Single-residue changes in a nanobody against an archaeal reverse transcriptase domain-containing protein

The target was a reverse transcriptase domain-containing protein from Archaea, of which the sequence used may represent one domain. Its binding site was mostly helical, with hydrophobic surfaces, a short loop and a cluster of basic side chains.

Target sequence: MIAVDTKSAYDCIEADMRAIVGDMAPAMLRKRLRDVHADVANLTREDLEKIVVLLRDRTFPSILGADGAQAKAVQYLAWIGDGP

Starting nanobody (VHH) sequence: QWQLVESGGGLVQAGGSLRLSCTASGFTFSPDLVGWYRQTAGNEREWVALIAISGYTNYADSVKGRFTISRDNAKNTVYLQMNSLKPEDTAVYYCTAEFFLEDEDDDEYWGQGTPVTVSS

Computed backbone of the complex, before any changes:
């Protein structure tokens, strides 16, 4: 899946996280939005990439293990598009 | 301050079962995530399983189908049921609790560990 814009990528990431942790997913993403000082209305590609790195490093290791966290980060970065 | 106490470890023959418990002492045991990790000598801790406050569970591939995590909120206890044990499951098992959704910082707590030995 490749999202058409940053908001669509965010929504895809949230939906995938809901399949993993259920109703905790919005709260987990809101925490990472606070960490990068962003909100969904003004979310940039750069900020979303930072959020994915935070998910890899701080959120997913205790949920998916280190290898699973890395795999999800690769998947989500691909959804954001032609960066990095 | 929360204190986590693991119990239920011991010696068991391959193919056997053990149930580990993780009990919080203190007020209310309501972490956002409870996890089990294990560690063998000379190696990094390996993630085993989690249970989220929502009830969602997930497992490392090496234990899927054999281990089951569950929570009893009335007893402030999380269980890890380990069936079909193998010698490679031999490790010290640690319970962890994470609080992050309502906190500005991520907080993570660990128990002291309970040893499990699976003999051939």
């Amino acid at each position: 899946m490749i999202a058409v814009d940053t908001k669509s990528a965010y929504d895809c990431i949230e939906a995938d996280m809901r399949a993993i942790v259920g109703d905790m997913a919005p709260a987990m993403l809101r925490k990472r939005l606070r960490d990068v000082h962003a909100d969904v209305a003004n979310l940039t590609r750069e900020d979303l990439e930072k959020i994915v790195v935070l998910l890899r490093d701080r959120t997913f290791p205790s949920i998916l293990g280190a290898d699973g966290a890395q795999a999800k980060a690769v998947q989500y970065l691909a959804w954001i598009g032609d960066g990095p | 301050q929360w204190q986590l106490v693991e119990s239920g470890g011991g010696l068991v023959q391959a193919g056997g079962s053990l149930r580990l418990s993780c009990t919080a002492s203190g007020f209310t045991f309501s972490p956002d995530l409870v996890g089990w990790y294990r560690q063998t000598a000379g190696n990094e801790r390996e993630w085993v399983a989690l249970i989220a406050i929502s009830g969602y569970t997930n497992y490392a591939d090496s234990v899927k189908g054999r281990f089951t995590i569950s929570r009893d909120n009335a007893k402030n206890t999380v269980y890890l049921q380990m069936n079909s044990l193998k010698p490679e499951d031999t490790a010290v098992y640690y319970c962890t609790a994470e609080f992050f959704l309502e906190d500005e910082d991520d907080d993570e707590y660990w128990g002291q560990g309970t040893p499990v030995t699976v003999s051939s």

None of these binders was made or assayed, so all structures and binding effects were computed predictions. Residues were numbered sequentially along each chain, not by an antibody scheme.

In the starting model, binder Leu33, Trp47 and Leu50 gathered around target Ile63. CDR2 covered target Ile20, Val21 and Met24, while CDR3 reached target Ala27, Met28, Ser62 and the basic residues Lys31, Arg32 and Arg58. Each mutant was built from, and compared with, the best design up to that point, called the working design.

The first change, N58W, replaced a CDR2 asparagine that only grazed target Ile63 and Leu64. The mutant was classified as affinity-reducing in the prediction and was set aside. No reliable pose emerged for it, so contacts could not explain the result.

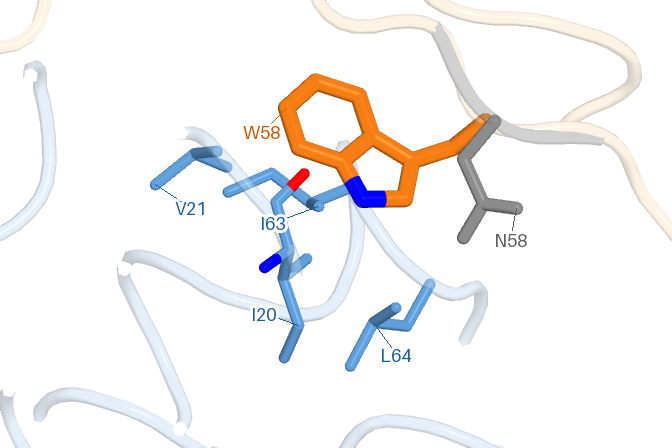
N58W is overlaid on the earlier design's pose, with the old side chain in gray, the new one in orange, and target Ile20, Val21, Ile63 and Leu64 in blue. The close-ups each come from a single predicted structure, whose polar contacts are dashed; the text goes by what most predictions agree on, which may be fewer bonds.

L50F replaced the CDR2 leucine resting against target Ile63. It was predicted to make a far tighter binder and became the working design. Phe50 kept Ile63 and also reached target Val21, suggesting that the larger ring better filled the hydrophobic space between them. Binder Tyr56 gained contact with target Gly22 and lost its hydrogen bond to the Ile20 backbone.

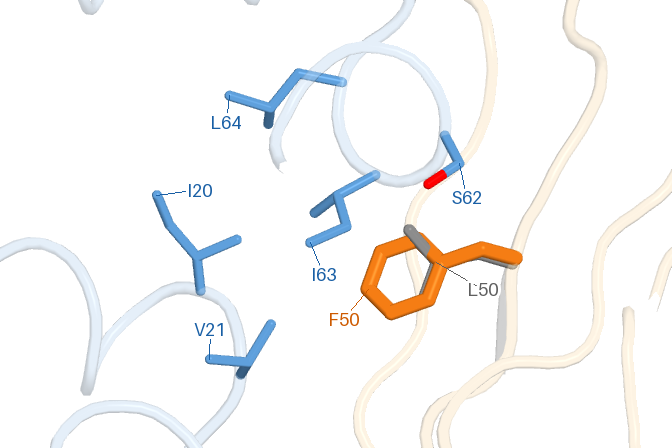
L50F is shown with target Ile20, Val21, Ser62, Ile63 and Leu64.

D106W replaced a CDR3 aspartate that formed salt bridges with target Lys31, Arg32 and Arg58 while lying near the like-charged Asp35. This mutant was predicted to bind less favorably than the working design and was dropped. Trp106 lay against Lys31 and Arg32, and binder Glu104 gained a salt bridge to target Arg34, but these contacts apparently could not replace the aspartate's charge pairing.

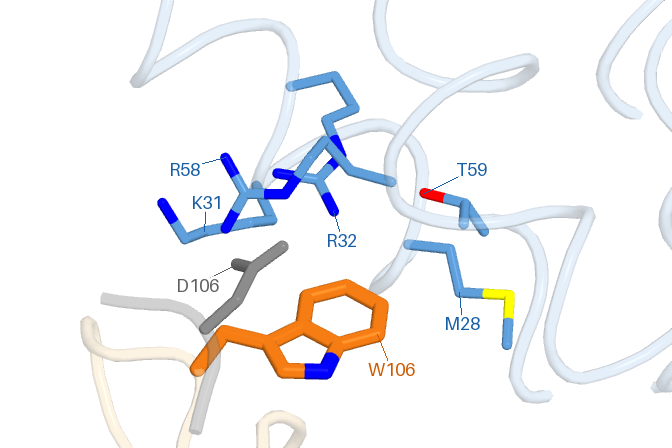
D106W is shown with target Met28, Lys31, Arg32 and Arg58.

S54N altered a CDR2 serine that hydrogen-bonded to the backbone of target Val21 and touched Met24. The prediction classed it as affinity-enhancing, and it was carried forward. Asn54 preserved both interactions and added a hydrogen bond to target Asp23. The amide's longer reach into the loop probably accounted for the gain.

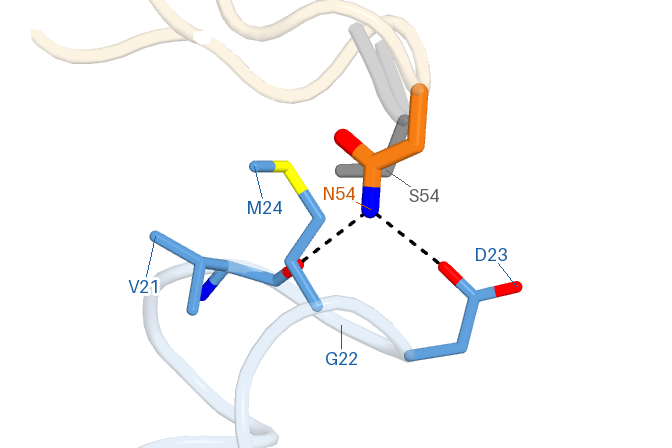
S54N is shown beside target Val21, Gly22, Asp23 and Met24.

Y56F removed the hydroxyl from a CDR2 tyrosine lying across target Ile20, Val21 and Gly22. The modelled binder was neither tighter nor looser, so Tyr56 stayed. Phe56 covered the same residues, implying that the ring mattered more than its hydroxyl.

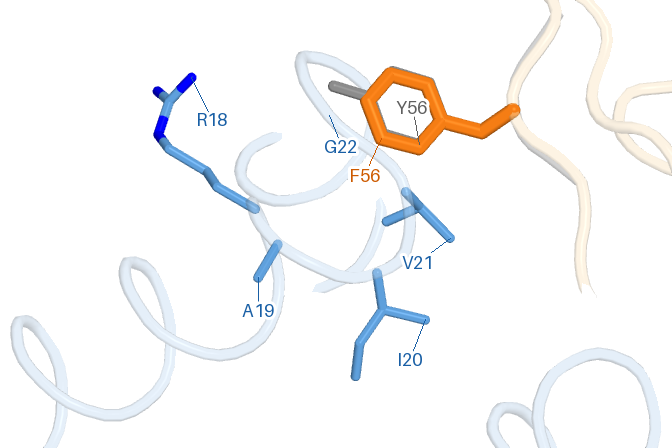
Y56F is shown along target Arg18 through Gly22.

L101I exchanged a CDR3 leucine in contact with target Ala27 for its isomer. The mutant was computed to bind about as favorably as the working design and was not adopted. Ile101 touched target Met24 instead, while binder Phe100 gained contacts with target Ala27 and Lys31 and a backbone hydrogen bond to Arg34. The two arrangements appeared to be of similar value.

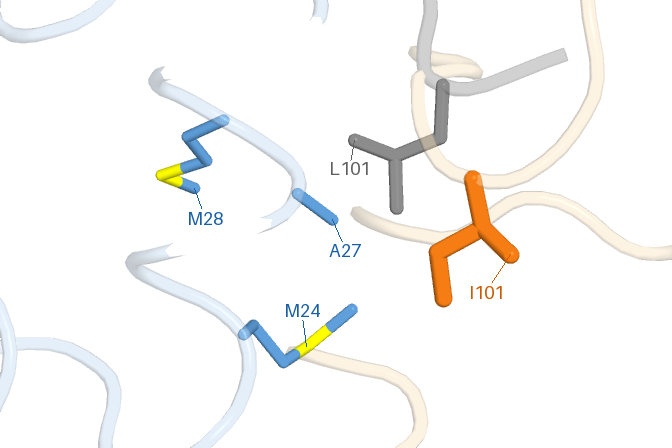
L101I is shown with target Met24, Ala27 and Met28.

N58W was then applied to the working design carrying L50F+S54N, in which binder Asn58 hydrogen-bonded to the backbone of target Ile63. Its computed classification was affinity-reducing, and Asn58 was kept. Trp58 bonded to the backbone of target Ile20 and contacted Val21 and Ile63, but binder Phe50 lost those two residues and met Ser62 instead. The indole seemed to compete for a surface that was already well occupied.

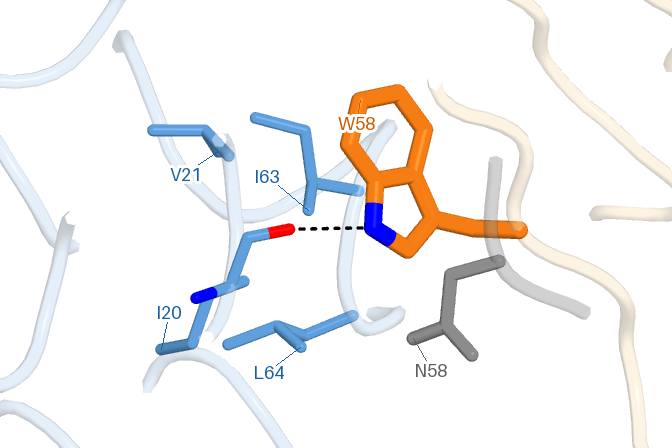
N58W is shown with target Ile20, Val21, Ile63 and Leu64.

N58F put a single aromatic ring in place of the same asparagine and its bond to target Ile63. The expected result was a far looser binder, and the change was discarded. Phe58 touched Ile63, but the pose shifted: binder Phe50 left target Val21 and Ile63, and binder Glu104 lost its backbone hydrogen bond to target Lys31. A ring here apparently disturbed even distant contacts.

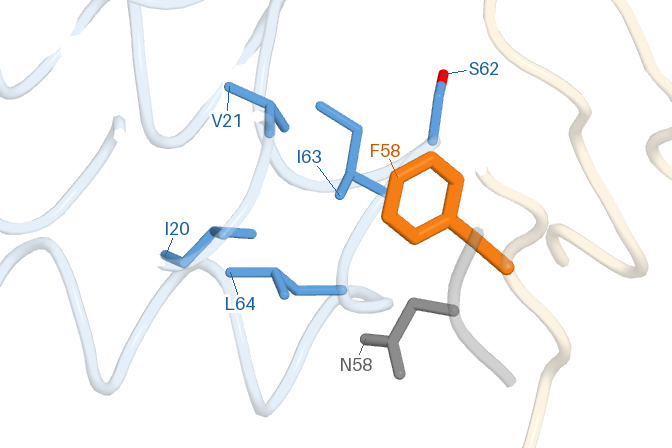
N58F is shown with target Ile20, Val21, Ser62, Ile63 and Leu64.

D32M replaced a CDR1 aspartate that made only marginal contact with target Met24. The mutant was predicted to bind less favorably than the working design and was not retained. Binder Met32 and Leu33 both settled against Met24, while binder Leu101 lost target Ala27. The added hydrophobic contact may have come at the expense of the CDR3 fit.

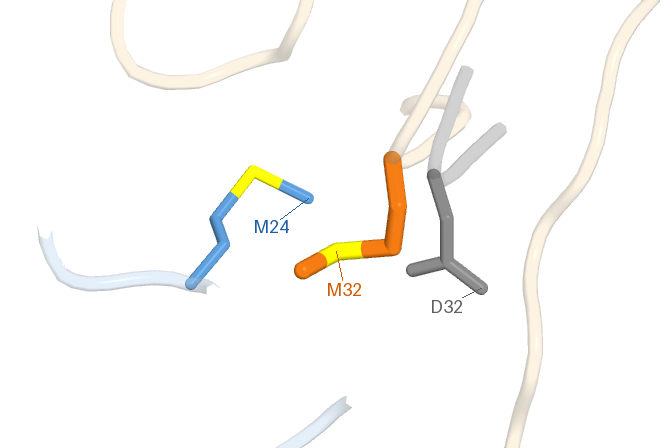
D32M is shown beside target Met24.

D103N neutralized a CDR3 aspartate at the fringe of target Lys31 and Arg34. It was computed to be affinity-enhancing and entered the working design. Asn103 remained just as peripheral, but binder Phe100 gained contact with Lys31. Direct contacts did not explain why removing an acid near basic residues helped; reduced repulsion within the highly acidic CDR3 was one possibility.

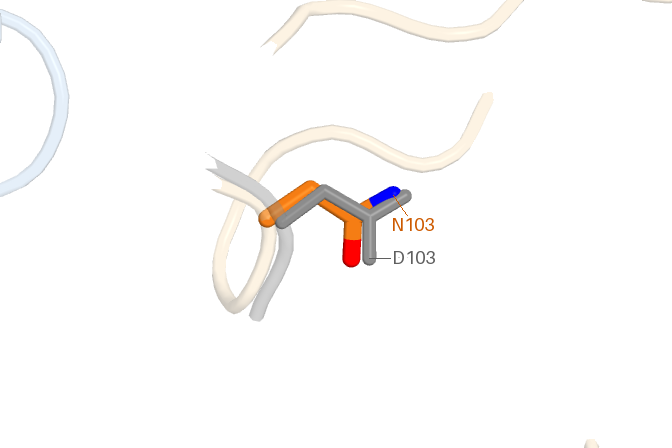
D103N is shown alone, with no target residue close enough to be drawn.

N58W was next made with Asn103 in place, again replacing the asparagine bonded to the backbone of target Ile63. It was predicted to loosen binding greatly and was rejected. Trp58 spread over target Ile20, Val21 and Ile63, while binder Phe50 traded Ile63 for Ser62 and binder Phe100 lost target Lys31. This again suggested crowding between binder positions 50 and 58.

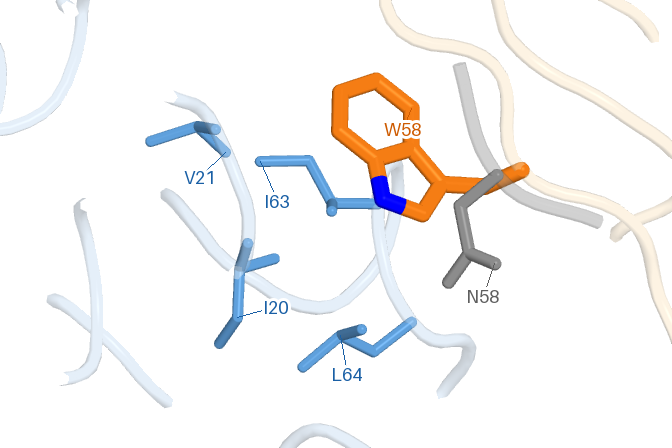
N58W is shown near target Ile20, Val21, Ile63 and Leu64.

F100H altered the CDR3 phenylalanine seated against target Met28 and Lys31. Modelled binding was far less favorable, so Phe100 remained. His100 held Met28 but not Lys31; binder Ile53 also lost target Met24, and binder Leu101 lost its backbone hydrogen bond to target Arg34. The smaller, more polar ring was probably a poor match for methionine and the aliphatic stem of lysine.

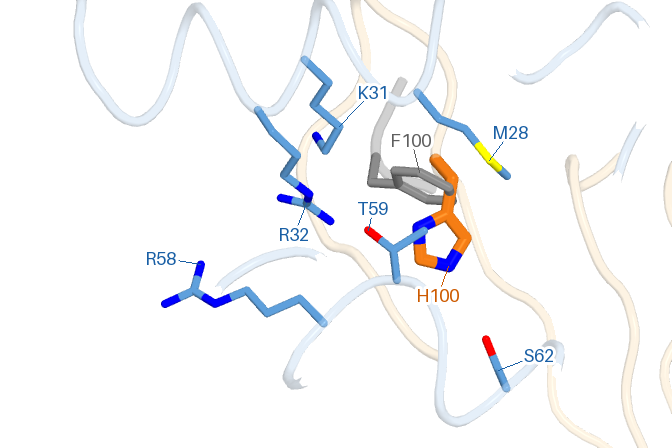
F100H is shown with target Met28, Lys31, Arg32, Arg58 and Ser62.

E98G removed the CDR3 side chain that hydrogen-bonded to target Ser62. The mutant was predicted to be strongly affinity-reducing and was dropped. Gly98 had no persistent contact with the target, and binder Phe100 lost target Met28 and Lys31. Besides supplying its own bond, the glutamate may have held the loop in a shape that flexible glycine could not maintain.

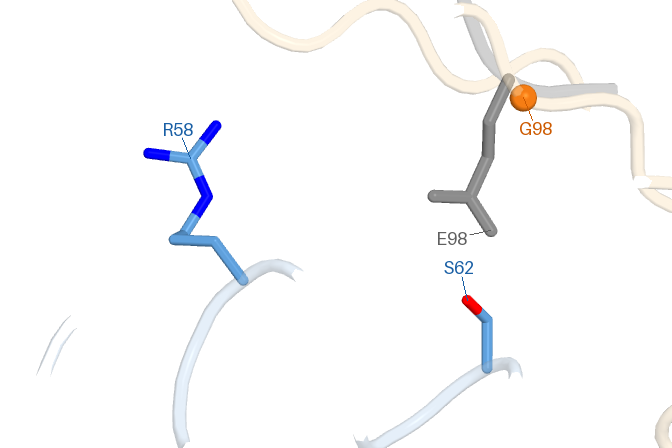
E98G is shown with target Arg58 and Ser62.

N54S restored the starting serine where asparagine bonded to target Asp23 and the Val21 backbone and touched Met24. The modelled binder became looser, and Asn54 was kept. Only the hydrogen bond to Asp23 disappeared, supporting it as the source of the earlier gain.

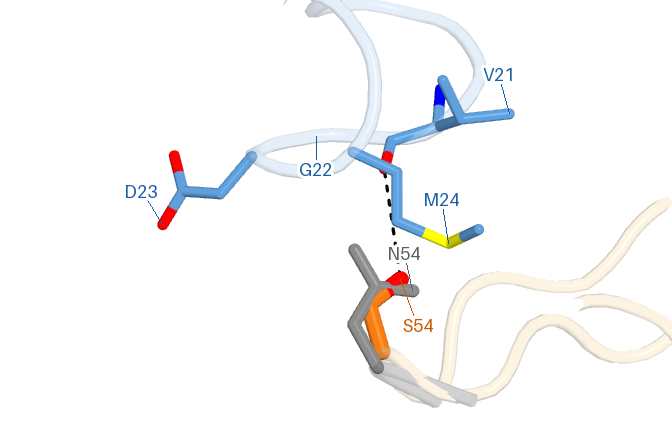
N54S is shown beside target Val21, Gly22, Asp23 and Met24.

Y56P substituted proline for the tyrosine covering target Ile20, Val21 and Gly22. The mutant was computed to bind less favorably than the working design and was set aside. Pro56 reached only Val21, binder Ala52 lost target Met24, and binder Asn54 lost its bond to target Asp23. Proline offered less surface and probably also distorted CDR2.

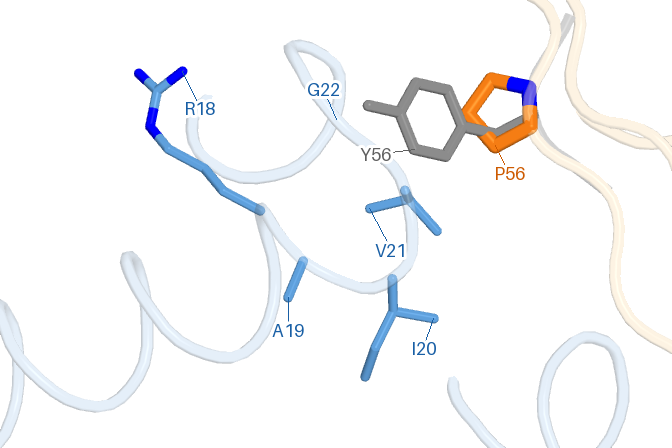
Y56P is shown along target Arg18 through Gly22.

Y56F, now in the presence of Asn103, again altered the ring over target Ile20, Val21 and Gly22. Its predicted classification was affinity-neutral, leaving the working design unchanged. Phe56 preserved all those contacts, which, alongside the proline result, pointed to a preference for an aromatic ring.

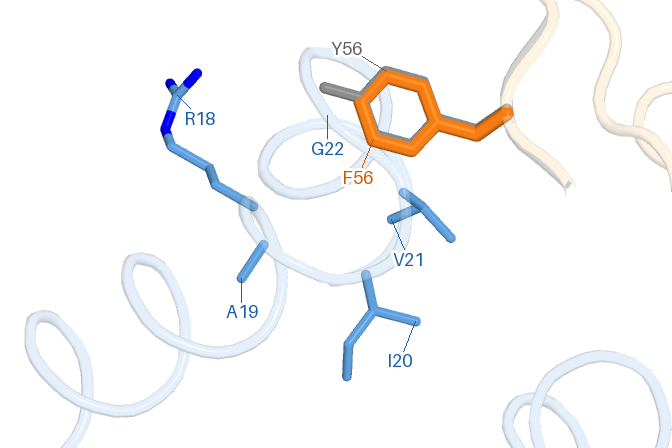
Y56F is shown with target Arg18, Ala19, Ile20, Val21 and Gly22.

D32I introduced a branched hydrophobic residue in place of the CDR1 aspartate bordering target Met24. The computed result was a far looser binder, which was discarded. Ile32 scarcely reached Met24, although binder Leu33 gained contact there and binder Glu102 formed a salt bridge with target Arg30. As with D32M, binder Leu101 lost target Ala27, but the contacts did not explain the size of the penalty.

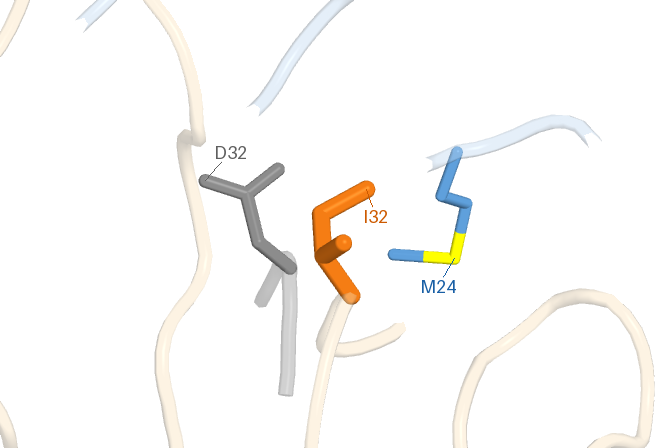
D32I is shown beside target Met24.

F50Y added a hydroxyl to the CDR2 phenylalanine, which at this stage rested on target Ile63 alone. The mutant was predicted to bind about as favorably as the working design, and Phe50 was retained. Tyr50 touched both target Ser62 and Ile63, so the hydroxyl seemed to be accommodated without clear benefit.

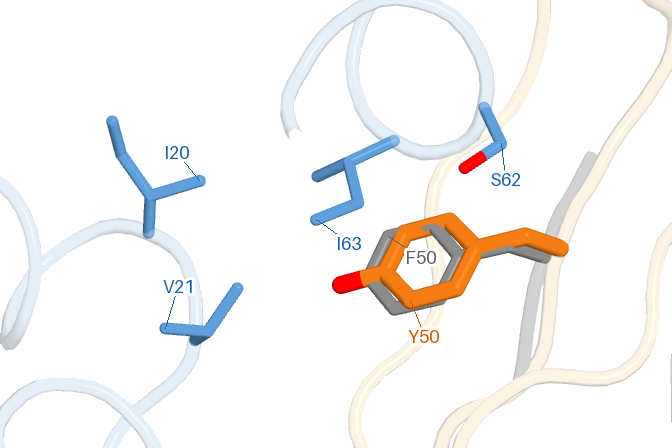
F50Y is shown with target Ile20, Val21, Ser62 and Ile63.

The best design overall was L50F+S54N+D103N. It was predicted to bind far more favorably than the starting nanobody, and its interface was modelled with confidence.

Final sequence: QWQLVESGGGLVQAGGSLRLSCTASGFTFSPDLVGWYRQTAGNEREWVAFIAINGYTNYADSVKGRFTISRDNAKNTVYLQMNSLKPEDTAVYYCTAEFFLENEDDDEYWGQGTPVTVSS

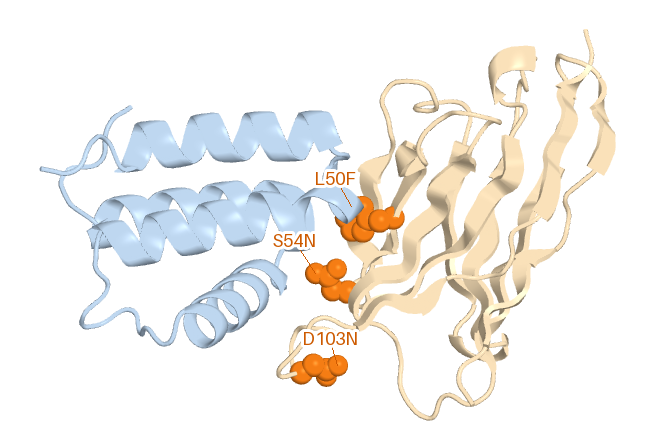
The whole final complex is shown with the target in pale blue, the binder in pale orange, and the side chains changed by L50F+S54N+D103N as orange spheres.

Taken together, the predictions favored an aromatic residue, phenylalanine or tyrosine, at binder position 50 against target Ile63, and another at position 56 over target Ile20 to Gly22. They favored asparagine at position 54, reaching target Asp23, and at position 58, bonding to the Ile63 backbone. In CDR3, they supported Glu98 bonded to target Ser62, Phe100 against target Met28 and Lys31, neutral asparagine at position 103, and Asp106 paired with target Lys31 and Arg32. Position 101 accepted leucine or isoleucine. Binder Leu33, Trp47, Ala52 and Ile53 also lined the interface but were never varied.

The predictions disfavored aromatic bulk at binder position 58, hydrophobic replacements for binder Asp32 or Asp106, proline at 56, glycine at 98 and histidine at 100. New contacts were no guarantee of improvement, and the favored designs refined the fit while keeping the main aromatic contacts and salt bridges in place.